# Reshaping a helical minibinder for a DUF1934 domain

A tyrosine on one of the target's strands stands out in this binding site, offering both an aromatic face to lean against and a hydroxyl for hydrogen bonding. The target is a DUF1934 domain-containing protein from Shimazuella, possibly a single domain of it, and the binder is an 86-residue miniprotein.

Target sequence: MLKTLYIKSTIHAVDGDHPEVIEQQFDAEFLQIEDEIQILYQEGEGEQISTVRIFSYENKMIILRNGPIRYQQTYVTGEPTLCKMELPGGQIEVVVKTHSYFRTSESISCQFTLEESNQMKLGDYQLELEWKL

Starting binder: NDNDKNISFNFMALFFAAVIIFVRAIERGEKGVEDLKIALRALHDYMIKNSGRKGKEVIRRELKKYEDYPFIKKLLDIVEEKLKEE

In silico complex, binder last:
């Protein structure tokens, strides 16, 4: 079912004076099977277009991006996960430490930290998704 | 105005992370920095091409923090030029 997806992202990078706030809107396809909600949208244009698929469960979320730049980011509260971002020319790895993940029938909220693999902090992040019929 | 064209959250967060990882690699004298430059440039170029003005301004602000690093200054010059075209 096609719905309007609103995404608000707040980024507190290390060494930052103030947070960066990014707001996005997409037309997204929604599919729900029991506890699983899938959200599918496209981002970018032309040959640079990417497909973003979000798998949301009661207690975790996975964001899969497929395109010129590929990654899978997994959010599980209290369990660190590895994100490998595959780029032309190489790979960048970060650890995702999820502090909270919370879903309603029309929203997702997630707070997490990104770290280097040696536990050096890169920043704190808040991701808020909301959708309308 | 292109308010409907914004950078993906995951890219912006990962871009900030990649810049910091690069800066720390230089400061620690790590080997393999050339591969990291290639990856960071690829991410930067993708984000510039697929971002509107607001997203480019966010990229510029982050890069400005580290402009004393020659490679970062090069990336900053690119985004500054793109912002002039708008």
């Amino acid at each position: 079912m096609l719905k309007t997806l609103y995404i608000k992202s707040t980024i507190h990078a290390v060494d930052g004076d103030h947070p960066e706030v990014i707001e996005q809107q997409f037309d997204a396809e929604f599919l729900q099977i029991e506890d699983e909600i899938q959200i599918l949208y496209q981002e970018g244009e032309g040959e640079q277009i990417s497909t973003v698929r979000i798998f949301s469960y009661e207690n975790k979320m996975i964001i899969l991006r497929n395109g010129p730049i590929r990654y899978q980011q997994t959010y599980v509260t209290g369990e660190p996960t590895l994100c490998k971002m595959e780029l032309p020319g190489g790979q960048i790895e970060v650890v995702v430490k999820t502090h909270s993940y919370f879903r309603t029938s029309e929203s997702i909220s997630c707070q997490f930290t990104l770290e280097e693999s040696n536990q050096m902090k890169l920043g704190d992040y808040q991701l808020e998704l909301e959708w309308k019929l | 105005n292109d308010n409907d064209k914004n950078i993906s959250f995951n890219f912006m967060a990962l871009f900030f992370a990649a810049v910091i990882i690069f800066v720390r690699a230089i400061e620690r004298g790590e080997k393999g920095v050339e591969d990291l430059k290639i990856a960071l440039r690829a991410l930067h170029d993708y984000m510039i091409k697929n971002s509107g003005r607001k997203g480019k301004e966010v990229i510029r602000r982050e890069l400005k923090k580290y402009e004393d690093y020659p490679f970062i200054k090069k990336l900053l010059d690119i985004v500054e030029e793109k912002l002039k075209e708008e």

That tyrosine is the target's Tyr71, which met the binder's first helix. All structures and changes in binding described here were computed, and none was measured. A script chose the substitutions, and each trial was built on and compared with the best design so far. Substitutions were carried forward only when the prediction improved.

## 1. Positions 5, 24 and 43

The binder received arginine in place of Lys5, valine in place of Arg24 and alanine in place of Leu43. Lys5, in a loop, had formed a salt bridge with the target's Glu45. Arg24, on helix 1, had paired with the target's Glu116, rested against Met120 and hydrogen-bonded to the backbone of Lys121. Leu43, on helix 2, had touched the target's Met85 and Leu87.

The combination was predicted to be strongly deleterious. Arg5 found no stable partner, Val24 kept only Met120, and Ala43 kept only Leu87. Lost charge pairing and reduced packing probably contributed, but their shares cannot be separated.

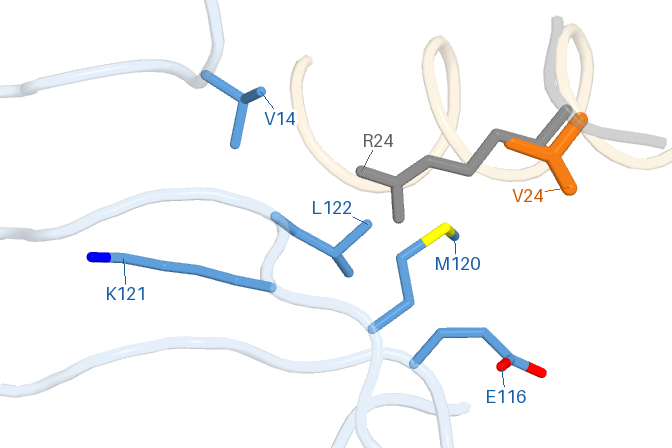
Valine in place of Arg24 near the target's Glu116, Met120 and Lys121, with the old side chain gray, the new one orange and target residues blue. Dashes in these pictures mark polar contacts in a single prediction; only those that persist from model to model count as bonds in the text.

## 2. Position 24

Asparagine in place of Arg24 was the sole change to the binder residue that reached the target's Glu116, Met120 and Lys121. This variant was predicted to bind more weakly. Asn24 hydrogen-bonded to Glu116 but lost the other partners, suggesting that a short, neutral amide cannot match arginine's charge and reach.

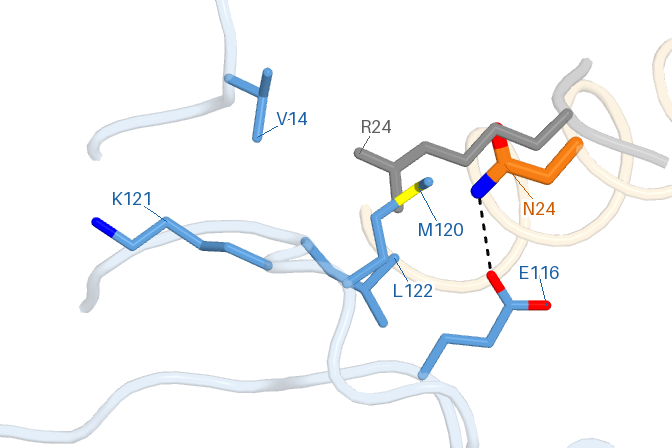
Asparagine in place of Arg24, with the target's Glu116, Met120 and Lys121.

## 3. Position 50

On helix 2, the binder took phenylalanine in place of Asn50, which had only grazed the target's Gly44, Glu45 and Gln48. The substitution was predicted to be neutral. The ring lay more fully against the same residues, but covering a polar loop may offer little hydrophobic reward. The binder's Lys5 also lost its salt bridge.

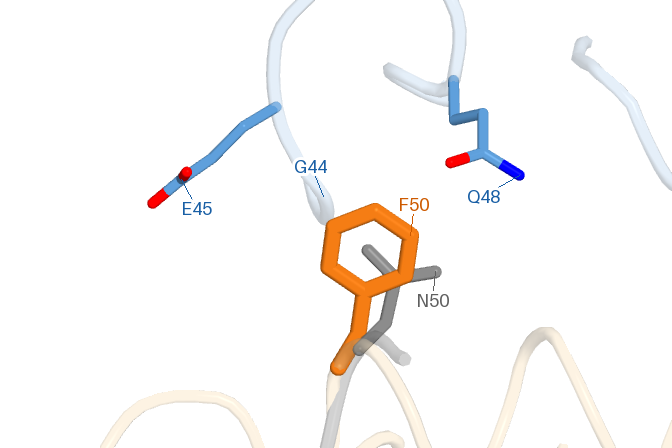
Phenylalanine in place of Asn50, beside the target's Gly44, Glu45 and Gln48.

## 4. Position 28

Alanine in place of Arg28 altered a helix 1 residue that, like its neighbour Arg24, formed a salt bridge with the target's Glu116. Weaker binding was predicted. Ala28 had no lasting contact with the target, which suggests that this bridge was useful even with Arg24 present.

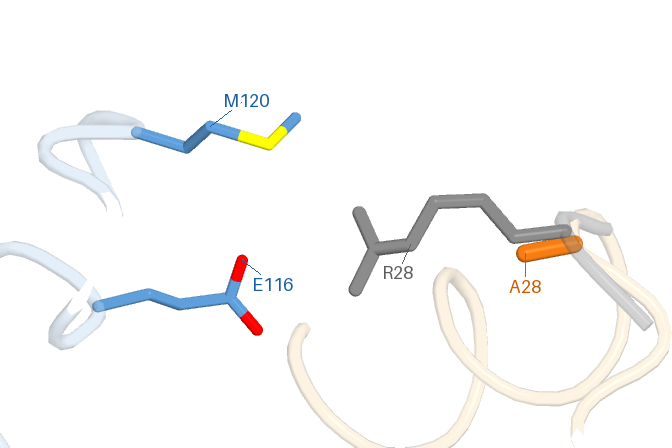
Alanine in place of Arg28, near the target's Glu116 and Met120.

## 5. Position 10

Near the start of helix 1, arginine went in place of Asn10. The asparagine had rested on the target's Tyr71 and hydrogen-bonded to both Tyr71 and Tyr75.

The variant was predicted to bind much more weakly. Arg10 touched the target's Ile63, abandoned the tyrosines and brought its positive charge close to the target's Arg65. Repulsion and lost hydrogen bonds are the likely causes.

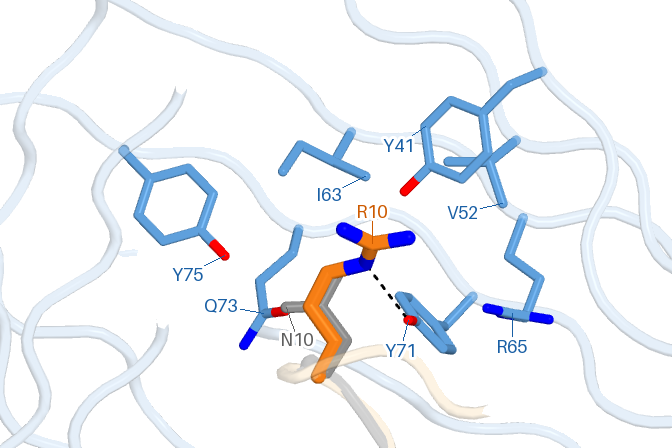
Arginine in place of Asn10, among the target's Ile63, Arg65, Tyr71 and Tyr75.

## 6. Position 8

The loop before helix 1 received glutamine in place of Ser8, whose backbone and side chain had hydrogen-bonded to the target's Glu43. The predicted effect was neutral. Gln8 lay against Glu43 and hydrogen-bonded to the target's Arg65 instead, so one polar arrangement apparently stood in for another.

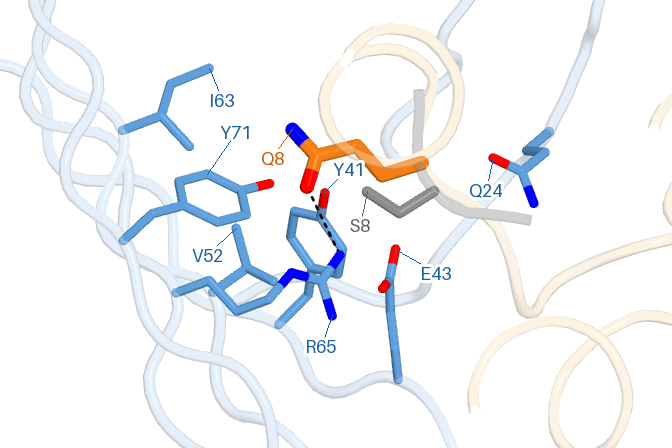
Glutamine in place of Ser8, with the target's Glu43 and Arg65.

## 7. Position 49

Valine in place of Lys49 changed a helix 2 residue that had leaned on the target's Gln48. Predicted binding stayed about the same. The shorter valine scarcely reached Gln48, implying that this loop contact contributed little.

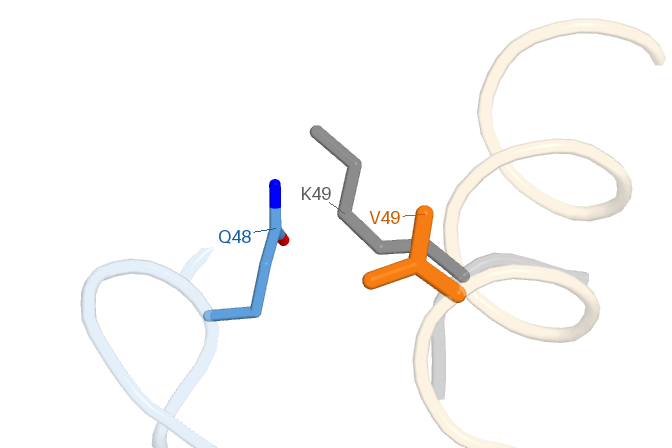
Valine in place of Lys49, beside the target's Gln48.

## 8. Position 38

Earlier on helix 2, the binder took valine in place of Ile38, which had touched the target's Gly89. This was predicted to be neutral. Val38 still met the glycine, so isoleucine's extra carbon seemed dispensable.

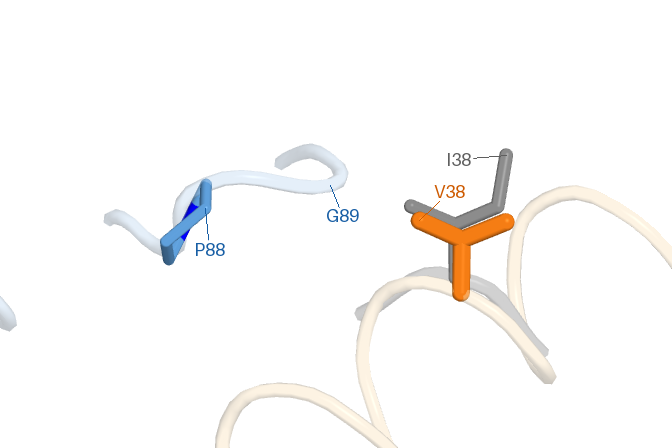
Valine in place of Ile38, near the target's Pro88 and Gly89.

## 9. Position 43

Isoleucine in place of Leu43 shifted the branch point of the binder side chain facing the target's Met85 and Leu87. No appreciable change in binding was predicted. Ile43 kept both partners, and this hydrophobic patch apparently accepted either shape. The starting binder remained the best design so far.

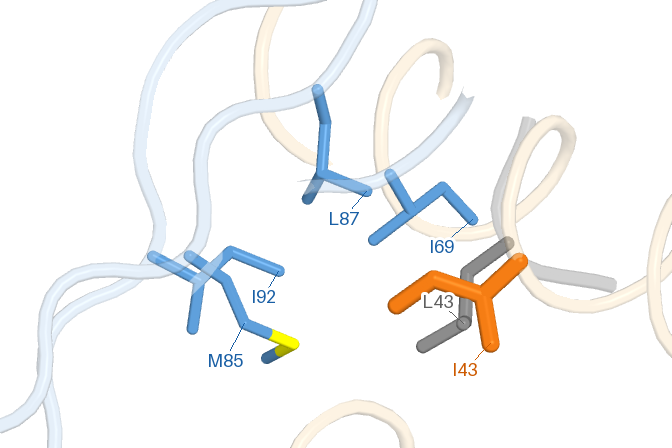
Isoleucine in place of Leu43, against the target's Met85 and Leu87.

## 10. Position 54

Glutamate in place of Lys54 reversed a charge on helix 3, where the lysine had only brushed the target's Val21. The substitution was predicted to be beneficial, and the variant became the best design so far.

Glu54 likewise only brushed Val21, so its own contacts do not explain the gain. Elsewhere, the binder's Phe9 exchanged the target's Ser9 and Phe112 for Ile7 and Ile63, and the salt bridge from Lys5 disappeared.

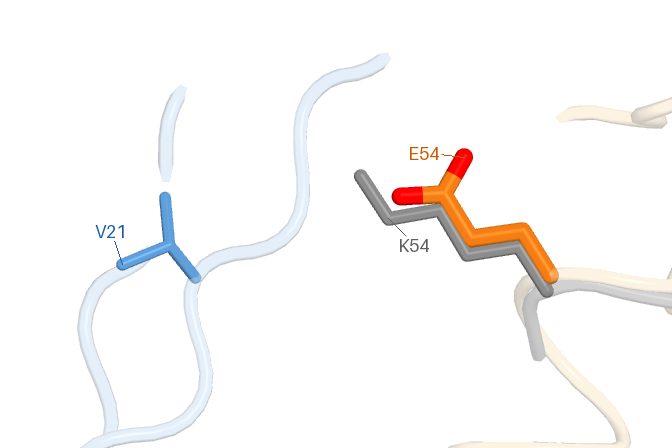
Glutamate in place of Lys54, near the target's Val21.

## 11. Position 13

With Glu54 now in the binder, arginine went in place of Ala13, a helix 1 residue touching the target's Tyr125. The change was predicted to be severely deleterious. No reliable bound structure emerged, leaving the new contacts unknown. A long, charged side chain may have been hard to bury in this largely aromatic and hydrophobic spot.

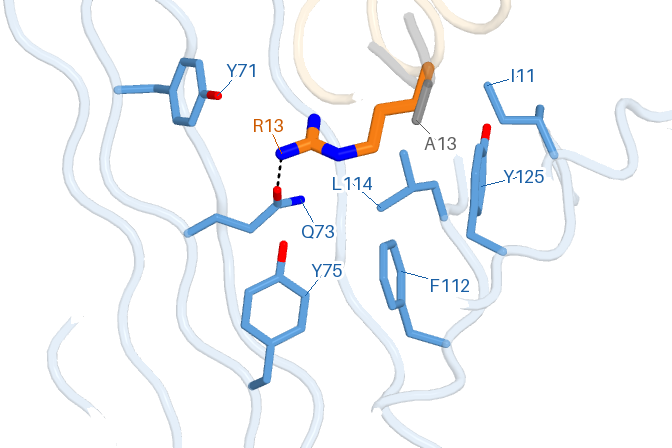
Arginine in place of Ala13, with the target's Ile11, Phe112, Leu114 and Tyr125.

## 12. Position 58

Helix 3 received alanine in place of Val58, which had rested against the target's Glu20. The prediction was neutral. Ala58 still touched Glu20, suggesting that bulk mattered little here. Elsewhere the binder gained contacts with the target's Ile11 and Ile92 but lost a hydrogen bond to Asp15.

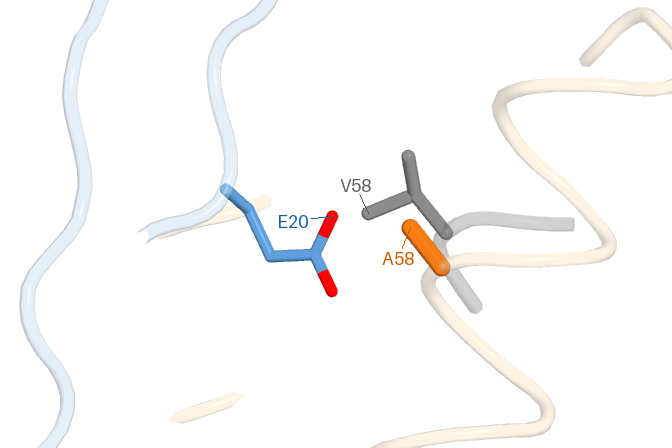
Alanine in place of Val58, beside the target's Glu20.

## 13. Positions 13, 39 and 65

The binder took histidine in place of Ala13, methionine in place of Ala39 and arginine in place of Lys65. Ala13 had touched the target's Tyr125, and Ala39, on helix 2, its Leu87 and Ile92. Lys65, on helix 3, had skimmed the target's Ala13, Asp15 and Gly16.

This variant was predicted to bind more tightly and became the best design so far. His13 nestled among the target's Ile11, Phe112, Leu114 and Tyr125 and hydrogen-bonded to Gln73. Met39 extended along the target's Leu87 and the stretch from Gly89 to Ile92, while the binder's Arg65 settled against Asp15 and Gly16.

Better filling of space plausibly helped, though no substitution can be credited individually. Histidine's compact, often uncharged ring may explain why it fitted where arginine had fared poorly.

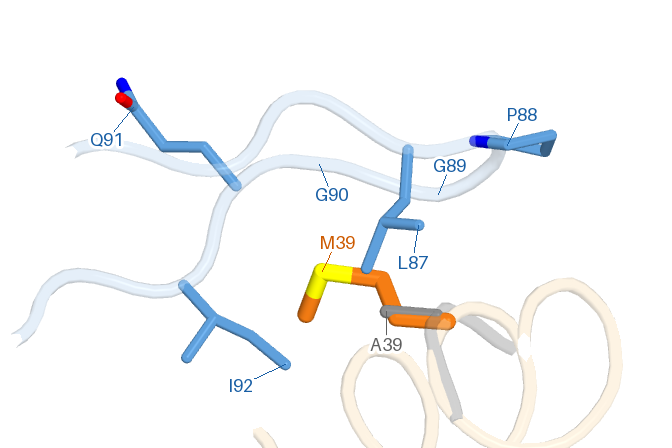
Methionine in place of Ala39, along the target's Leu87, Gly89, Gly90, Gln91 and Ile92.

## 14. Position 21

On this updated binder, glutamate went in place of Ile21, which had lain against the target's Glu116 and Leu122 from helix 1. Much weaker binding was predicted. Glu21 kept the same neighbours, but probably suited neither, placing a negative charge beside both an acid and a hydrophobic side chain.

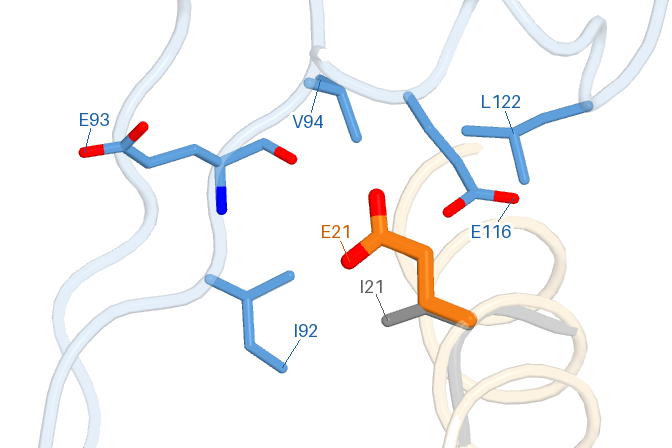
Glutamate in place of Ile21, next to the target's Glu116 and Leu122.

## 15. Position 55

Glutamine in place of Gly55 added a side chain to helix 3 where there had been no persistent target contact. It was predicted to be neutral. Gln55 just reached the target's Ile22 and Gln24, presumably too lightly to matter.

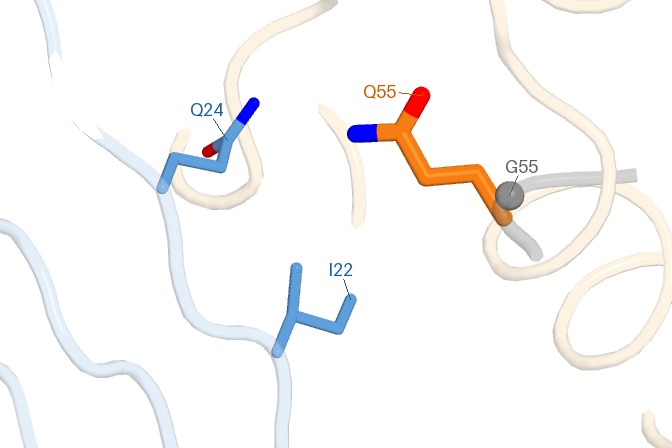
Glutamine in place of Gly55, near the target's Ile22 and Gln24.

## 16. Position 50

The binder received tyrosine in place of Asn50, which still made only glancing contact with the target's Gly44, Glu45 and Gln48. Predicted binding was essentially unchanged. Tyr50 covered these residues much as phenylalanine had, while the binder's Lys49 lost touch with Gln48. Aromatic bulk again seemed to earn little on this loop.

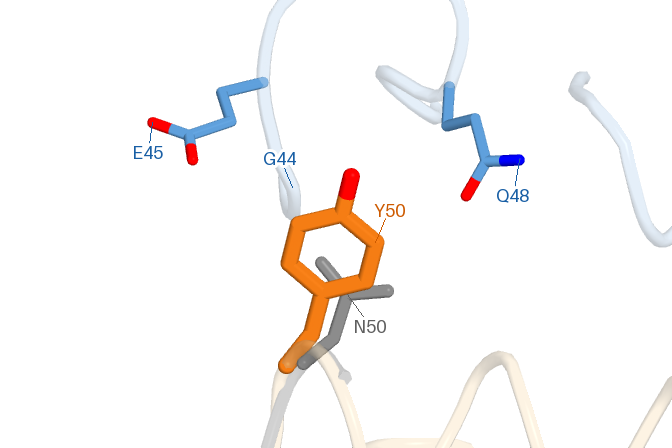
Tyrosine in place of Asn50, beside the target's Gly44, Glu45 and Gln48.

## 17. Positions 9, 28 and 62

This trial combined tyrosine in place of Phe9, methionine in place of Arg28 and leucine in place of Glu62. On helix 1, Phe9 had touched the target's Leu127 and Arg28 had paired with Glu116. Glu62, on helix 3, had grazed the target's Ala13.

Together they were predicted to be deleterious. Tyr9 left Leu127 for the target's strand residues Ile7 to Ser9 and Ile22 to Gln24, hydrogen-bonding to the backbone of the latter stretch. Neither Met28 nor Leu62 held a contact. Losing the salt bridge may have contributed, as trial 4 suggests, but the tyrosine's own effect is unresolved.

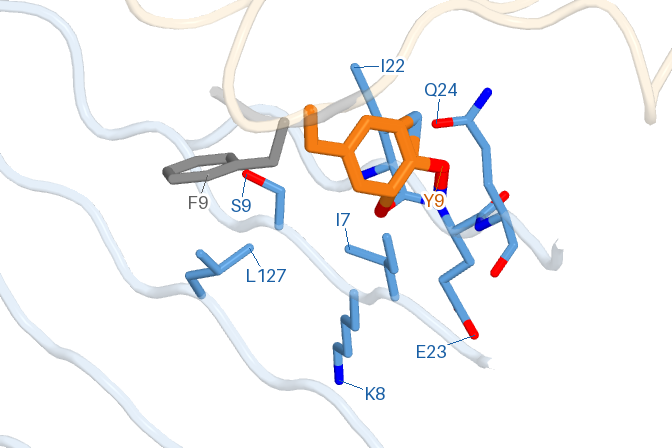
Tyrosine in place of Phe9, with the target's Ile7, Ser9, Ile22, Gln24 and Leu127.

## 18. Positions 21, 46 and 62

The binder took proline in place of Ile21, arginine in place of Tyr46 and aspartate in place of Glu62. Ile21 had touched the target's Glu116 and Leu122, and Glu62 had lightly met its Ala13. Tyr46, on helix 2, had lain against the target's Gln48, Pro68 and Ile69, hydrogen-bonding to Ser50 and the Gln48 backbone.

The variant was predicted to bind far more weakly, and its placement on the target was too uncertain to assign contacts. Proline may have disrupted helix 1, and arginine may have been repelled by the target's nearby Arg65, but neither was tested alone.

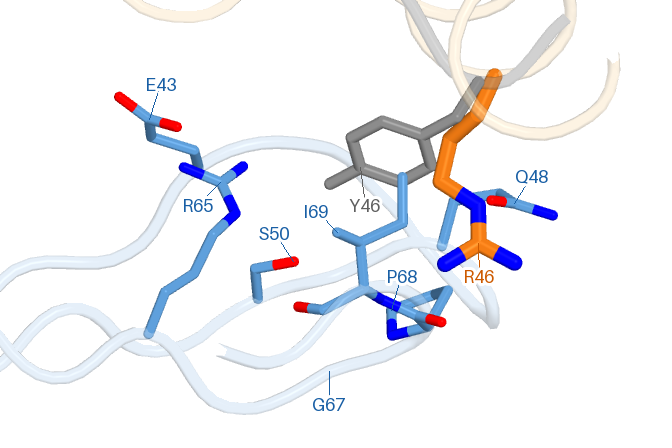
Arginine in place of Tyr46, laid onto the earlier design's pose, with the target's Gln48, Ser50, Arg65, Pro68 and Ile69.

## 19. Positions 11, 24 and 38

The substitutions were glutamate in place of Phe11, proline in place of Arg24 and valine in place of Ile38. Phe11, on helix 1, had rested against the target's Arg65, Ile69 and Tyr71. Arg24 had engaged the target's Glu116, Met120 and Lys121, and Ile38 its Gly89.

A strongly deleterious effect was predicted. Glu11 formed a salt bridge with the target's Arg65 but lost Ile69 and Tyr71. Pro24 and Val38 had no stable partners, and the binder's Arg28 lost its bridge to Glu116. Since Val38 alone had been neutral on the starting binder, the other substitutions are the likelier causes.

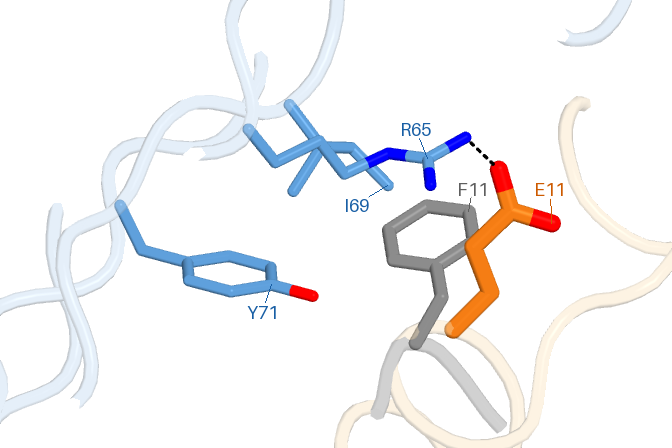
Glutamate in place of Phe11, with the target's Arg65, Ile69 and Tyr71.

## The resulting design

The best design overall came from trial 13, carrying Glu54 from trial 10 together with His13, Met39 and Arg65. It was predicted to bind more tightly than the starting binder, with a confidently modelled interface.

Final binder: NDNDKNISFNFMHLFFAAVIIFVRAIERGEKGVEDLKIMLRALHDYMIKNSGREGKEVIRRELKRYEDYPFIKKLLDIVEEKLKEE

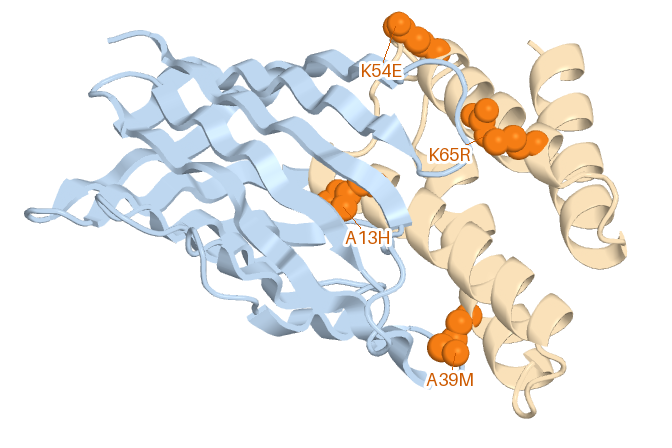
The final complex, with the target pale blue, the binder pale orange and the side chains that differ from the start as orange spheres.

## What this target wants

The predictions favor a binder whose first helix carries much of the interface. Single substitutions support a small hydrogen-bonding residue at position 10 for the target's Tyr71 and Tyr75, a hydrophobic residue at 21 beside Leu122, and arginines at 24 and 28 for Glu116. The modelled contacts also support keeping the binder's Phe9, Phe11 and Tyr46, although these were changed only in combinations.

Histidine at 13, methionine at 39 and arginine at 65 were favored as a set, and glutamate at 54 for reasons that remain unclear. Leucine or isoleucine suited position 43. Binder positions 8, 38, 49, 50, 55 and 58 tolerated the single changes tried, without predicted gain.

The predictions argue against arginine at 10 or 13, an acid at 21, and loss of the positive charges facing the target's Glu116. Proline within helix 1 is also suspect, though it was never isolated. Added contacts alone did not ensure a better prediction, so each side chain should match its surroundings in charge and polarity as well as size.